Student: The surface this binder covers is a largely hydrophobic stretch of helices on a DUF3817 domain-containing protein. The binder is a helical miniprotein of 90 residues.

The target is: MSTPETPAPADSQEPLVPLSSIQKALASYRVLAWATGLWLIALCYEMVRKYGFGDDSLSWIAVVHGWVYFAYLIATANLAVKVRWPLGRALGTLISGTVPVLGLIVEHFQTQDVKKRFGL

The starting design is: GIAKVILIAAAINLLHNAIFIKLDQEQAGPNDPVVILAKEQLEINGHLTVEIVKEIIEDDDEDEEEVEEDEELLEEFEEFHEELLEFVEQ

Here is the predicted structure of the unmutated complex.
């Protein structure tokens, strides 16, 4: 009789990669979370100017934020794999980067958690 | 795995970008430089996502079932990306 197997949680306390790789991934995540979050605040201002006051001179901010968020996506995914975050935590972290200020708050707590887990 | 995280997050990001392109295009017209740059960004980011995920699927030590799921999700992403490209070209 075969049974469906649920994959074991990948949330191990033991690192599967060198600690220095985790440090680099965390650094990249922190930088890009801040860059994304600050550009998101600028994007929110641009949206208010564009749709509230008919000023579309700031539309280029959306293009810059799109590129910065894409880099953030890659950095967050890389960190999530290295520290073995569950899919939901990784997605929640990425989604928080789409809400003004929330992504910066989440970055603080995720950084503290990773530092605590790996003795950094 | 990482392929699923990237594909889902990229799909959300591309959809977000396509909606703003459409709104900007209707206000500023299709020849506005920012609209043109945003359309190119949408195209490039979609292709980069596919290339990154293909390498991840090929290089990861995943079981056969997980590889199949990731490849199916990748195909769905490619179709979604093409639909977004068509949407912004209307």
């Amino acid at each position: 009789m075969s049974t469906p197997e649920t994959p074991a949680p990948a949330d191990s306390q033991e690192p599967l990669v060198p600690l220095s790789s985790i440090q680099k991934a965390l650094a990249s995540y922190r930088v890009l979370a801040w860059a994304t979050g600050l550009w998101l605040i600028a994007l929110c201002y641009e949206m208010v100017r564009k749709y509230g006051f008919g000023d579309d001179s700031l539309s280029w901010i959306a293009v810059v934020h799109g590129w910065v968020y894409f880099a953030y996506l890659i950095a967050t995914a890389n960190l999530a794999v290295k520290v073995r975050w569950p899919l939901g935590r990784a997605l929640g972290t990425l989604i928080s980067g789409t809400v003004p200020v929330l992504g910066l708050i989440v970055e603080h707590f995720q950084t503290q958690d990773v530092k605590k887990r790996f003795g950094l | 795995g990482i392929a699923k995280v990237i594909l889902i997050a990229a799909a959300i990001n591309l959809l977000h970008n396509a909606i703003f392109i459409k709104l900007d295009q209707e206000q500023a017209g299709p020849n506005d430089p920012v609209v043109i740059l945003a359309k190119e960004q949408l195209e490039i980011n979609g292709h980069l996502t596919v290339e990154i995920v293909k390498e991840i699927i090929e290089d990861d030590d995943e079981d056969e079932e997980e590889v199949e799921e990731d490849e199916e999700l990748l195909e769905e992403f490619e179709e979604f990306h093409e639909e977004l490209l068509e949407f912004v070209e209307q």

How is each substitution judged?

Tutor: Each round compares it with the reference, the best design so far. All structures and changes in binding are computed, not measured.

Student: What does E89Q do in round 1?

Tutor: It is predicted to leave the stability of the complex unchanged. Position 89 lies in the binder's third helix, where neither glutamate nor glutamine keeps in contact with the target. The starting design remains the reference.

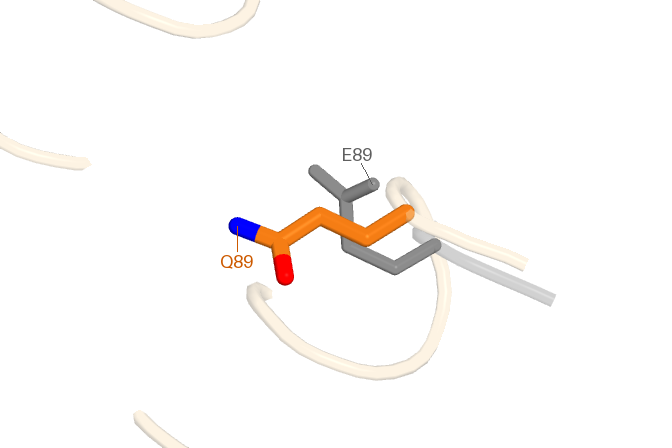
E89Q, with the old side chain gray and the new one orange; target residues, otherwise blue, are too distant to appear. Each close-up shows one of several predicted models, with close polar atoms joined by dashes; the text goes by what most predictions agree on, which may be fewer bonds.

Student: And V34L in round 2?

Tutor: It is predicted to destabilize the complex and is dropped. V34, in the binder's second helix, rests against the target's S59 and W60. With leucine, the binder cannot be placed reliably, so a poor fit of the larger side chain is only an inference.

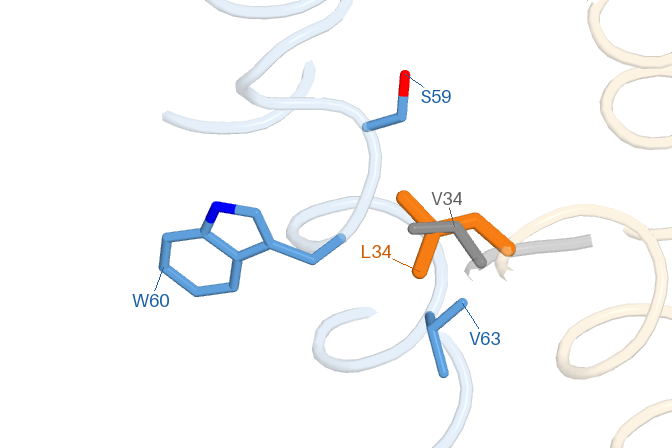
V34L beside target residues S59, W60 and V63.

Student: Round 3 is Q41R. What happens?

Tutor: Predicted stability stays about level, so Q41 remains. From the second helix, this glutamine hydrogen-bonds to the target's V63 backbone and lies against V63, G66 and W67. Arginine bonds to the backbones of A62 and V63 and still meets G66 and W67. Both are long hydrogen-bond donors, which may make them interchangeable here.

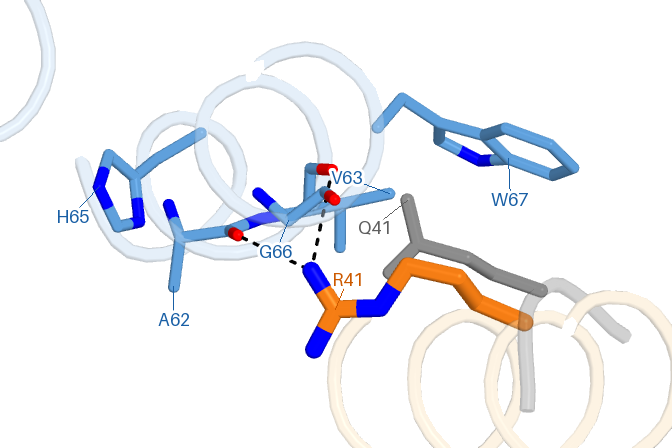
Q41R with target residues A62, V63, H65, G66 and W67.

Student: What about N13H in round 4?

Tutor: This is predicted to stabilize the complex greatly, and it gives the new reference. N13, in the binder's first helix, touches the target's Y69. Histidine keeps that contact, settles against G66 and hydrogen-bonds to its backbone. Glycine has no side chain to shield its backbone, and the ring plausibly reaches into space that asparagine leaves empty.

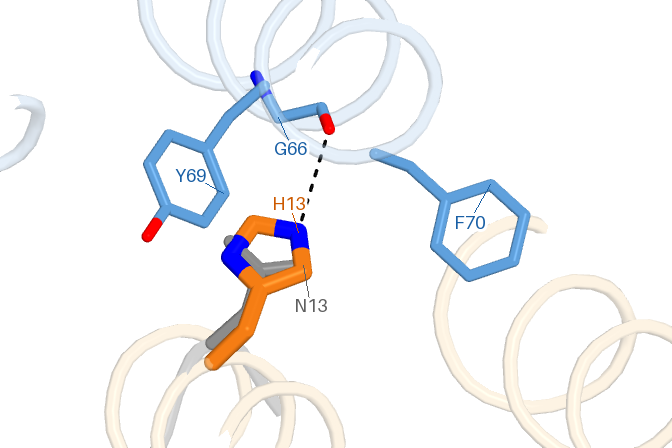
N13H next to target residues G66, Y69 and F70.

Student: How does D24I fare in round 5?

Tutor: A large destabilization is predicted, so D24 stays. This first-helix aspartate forms a salt bridge with the target's K50. Isoleucine is uncharged, and the variant has no dependable bound arrangement. Either the lost charge or the added bulk could be responsible.

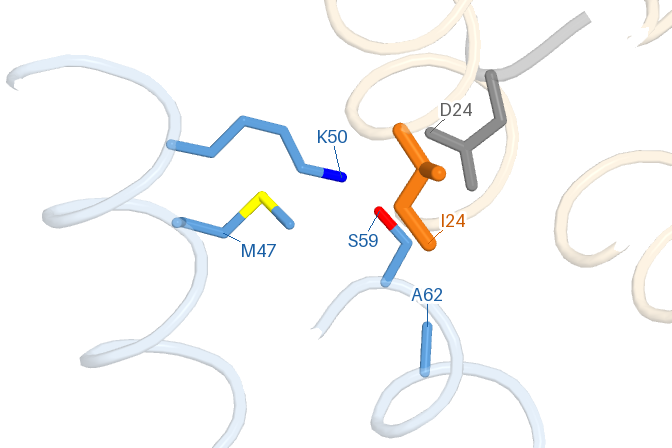
D24I among target residues M47, K50, S59 and A62.

Student: And D24A in round 6?

Tutor: It too is predicted to destabilize the complex greatly and is discarded. The binder's placement again becomes uncertain. Alanine is small, so bulk cannot account for both results, and losing the salt bridge to the target's K50 is the likelier shared cause.

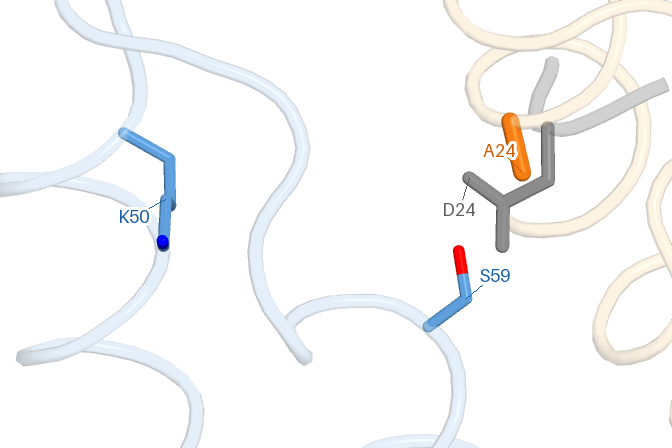
D24A near target residues K50 and S59.

Student: What comes of V5L in round 7?

Tutor: The prediction is essentially neutral, and V5 is retained. This first-helix valine sits against the target's L87 and A90. Leucine also reaches A77 and L91, while the binder's H13 picks up the target's F70. There seems to be room for a larger side chain, but more contact need not mean better predicted binding.

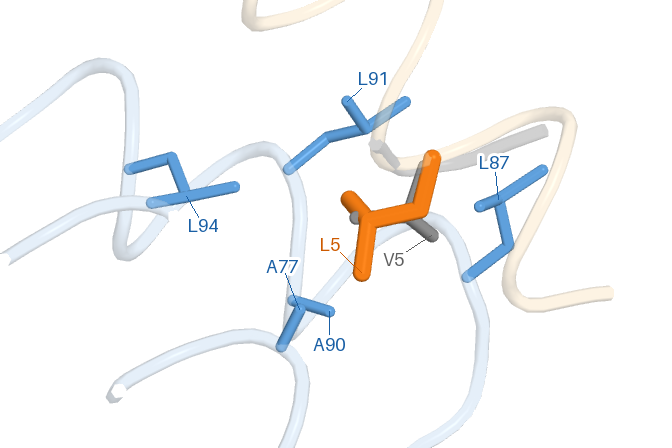
V5L with target residues A77, L87, A90, L91 and L94.

Student: Round 8 applies V34L to the reference carrying H13. What is the result?

Tutor: The complex is predicted to be strongly destabilized, so valine stays. Its contacts with the target's S59 and W60 again give way to an unreliable placement. Leucine is disfavored in both backgrounds, which suggests a local problem of size or shape.

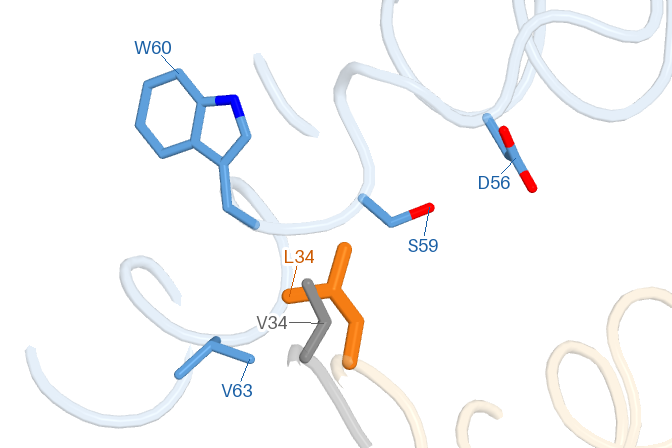
V34L alongside target residues D56, S59, W60 and V63.

Student: What does N45Q do in round 9?

Tutor: It brings a large predicted stabilization and joins N13H in the reference. In the preceding reference, the second helix's N45 lies against the target's W67 and F70. Glutamine preserves that packing and adds a hydrogen bond to the G66 backbone. Its extra methylene probably lets the same amide group span the gap.

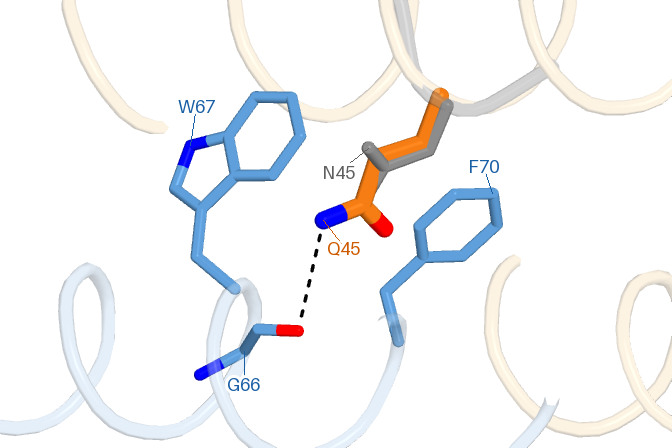
N45Q beside target residues G66, W67 and F70.

Student: And Q41F in round 10?

Tutor: That is predicted to destabilize the complex and is not kept. Phenylalanine still touches the target's V63 and W67, but gives up the G66 contact and the hydrogen bond to V63. Elsewhere, the binder's V5 and A9 gain contact with the target's L91 and L94, and its D24 nears the target's like-charged E46. Since arginine is tolerated, the missing hydrogen bond is a reasonable explanation.

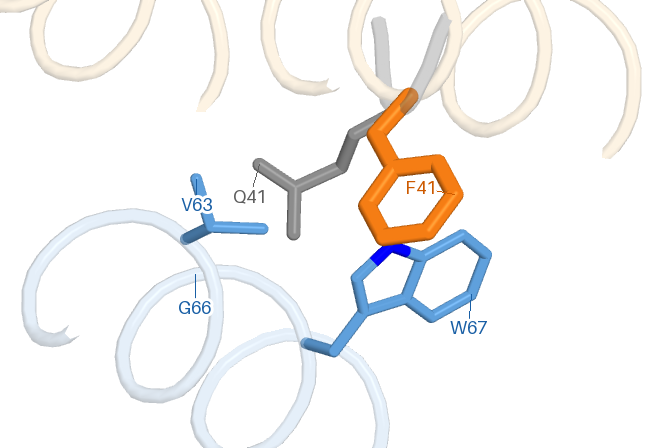
Q41F with target residues V63, G66 and W67.

Student: Round 11 is E51K. What does reversing that charge do?

Tutor: It makes no appreciable difference to predicted stability, and the reference stands. Although position 51 belongs to the binder's second helix, neither side chain engages the target consistently.

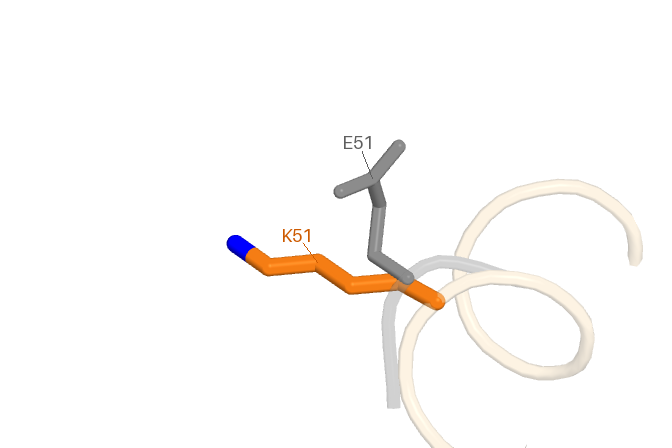
E51K, with no target residue near enough to be drawn.

Student: What about A10I in round 12?

Tutor: The complex is predicted to be about as stable as before, so A10 stays. This first-helix alanine only grazes the target's L73, whereas isoleucine presses against F70 and L73. Meanwhile the binder's F20 gains the target's Y51, and its I8 loses the target's L91. These changes may offset each other.

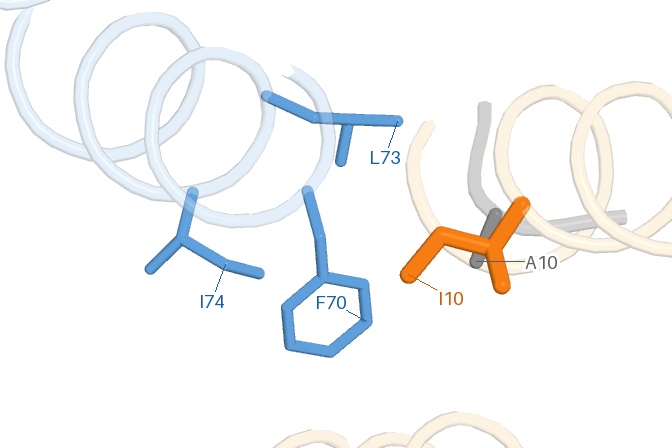
A10I near target residues F70, L73 and I74.

Student: How does V5S turn out in round 13?

Tutor: Destabilization is predicted, and valine is kept. In this reference, V5 touches the target's A77, L87 and A90. Serine hydrogen-bonds to the L87 backbone and touches A90 and L91, while the binder's A9 shifts from the target's L73 to L94. With leucine tolerated, this patch seems to prefer nonpolar bulk, for which a hydrogen bond does not compensate.

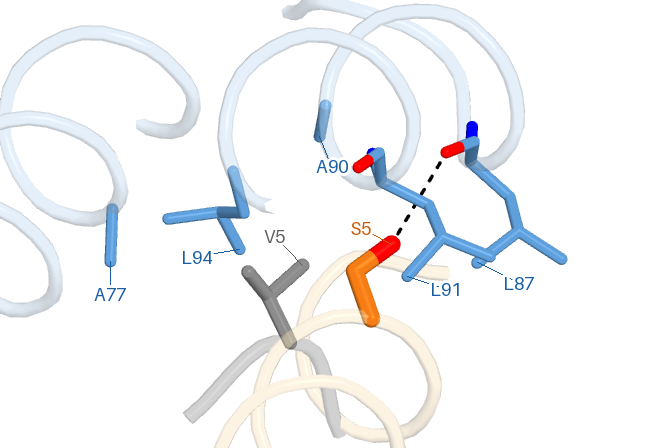
V5S among target residues A77, L87, A90, L91 and L94.

Student: And V34I in round 14?

Tutor: Predicted stability holds steady, leaving the reference as it is. Isoleucine meets the target's S59 and W60 just as valine does. It is the same size as leucine, so shape probably matters here: valine and isoleucine branch at the beta carbon, while leucine branches farther out.

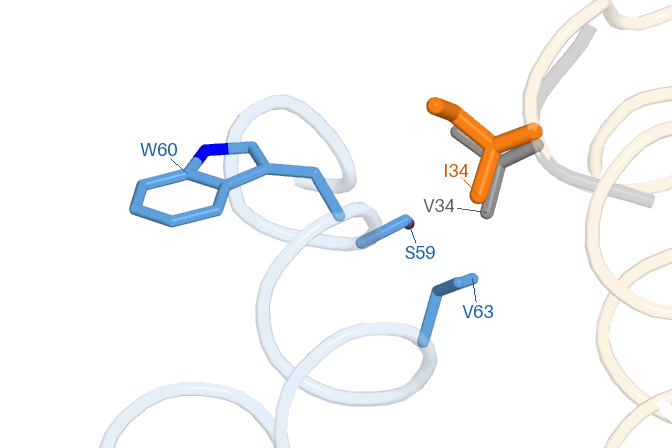
V34I beside target residues S59, W60 and V63.

Student: What happens with H13N in round 15?

Tutor: Going back to asparagine is predicted to destabilize the complex, so H13 stays. Histidine here lies against the target's G66 and Y69, whereas asparagine retains only Y69. This agrees with round 4 and suggests that reaching G66 from position 13 still matters with Q45 present.

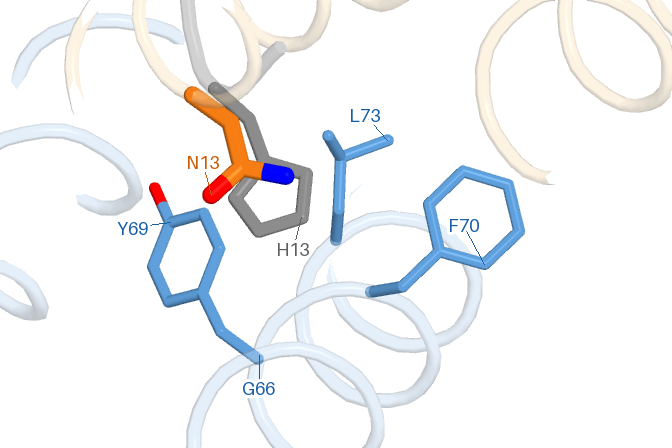
H13N with target residues G66, Y69, F70 and L73.

Student: What does H16Q do in round 16?

Tutor: It is predicted to stabilize the complex and is carried forward. H16, in the binder's first helix, has no persistent target contact, and glutamine merely brushes the target's T98. The binder's V5 and A9 gain the target's L91 and L94, and its D24 approaches E46. Those same shifts accompany the unfavorable Q41F, so the contacts do not clearly explain this gain.

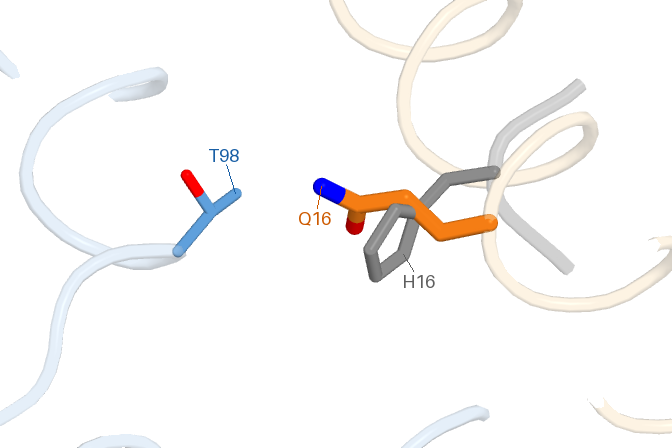
H16Q near target residue T98.

Student: Which design is best overall?

Tutor: The one carrying N13H+H16Q+N45Q. Its interface is modelled with confidence, and its complex is predicted to be far more stable than that of the starting design.

Its sequence is: GIAKVILIAAAIHLLQNAIFIKLDQEQAGPNDPVVILAKEQLEIQGHLTVEIVKEIIEDDDEDEEEVEEDEELLEEFEEFHEELLEFVEQ

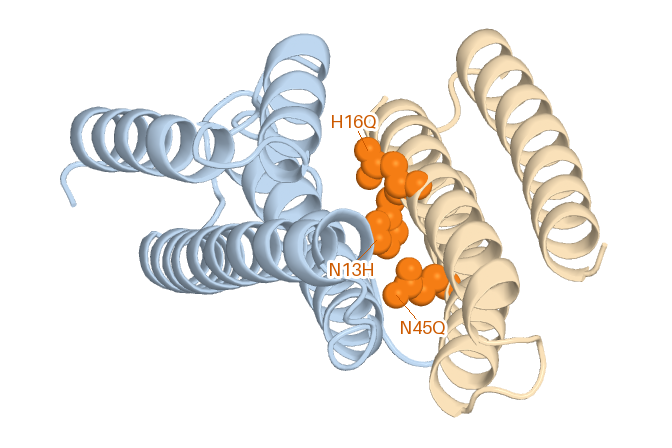
The whole final complex, with the target pale blue, the binder pale orange and the side chains of N13H+H16Q+N45Q as orange spheres.

Student: So what does this target want from a binder?

Tutor: The predictions favor polar side chains long enough to reach the target's backbone amid a hydrophobic surface. The binder's H13 and Q45 hydrogen-bond to the target's G66 and bring the largest gains. Position 41 suits a long donor, glutamine or arginine, directed at the target's V63. Aspartate is favored at 24, opposite the target's K50, and glutamine is preferred to histidine at 16 for unclear reasons.

Around these, the predictions favor valine or leucine at binder position 5, against the target's L87 and A90, and beta-branched valine or isoleucine at 34, against S59 and W60. Further nonpolar contact comes from binder residues such as I2, I6, F20, I44 and L48, though no round tests them.

They disfavor nonpolar replacements at 24, leucine at 34, phenylalanine at 41, serine at 5 and the shorter asparagine at 13 or 45. Extra bulk at 5 or 10, or a charge change away from the interface at 51 or 89, brings no predicted benefit.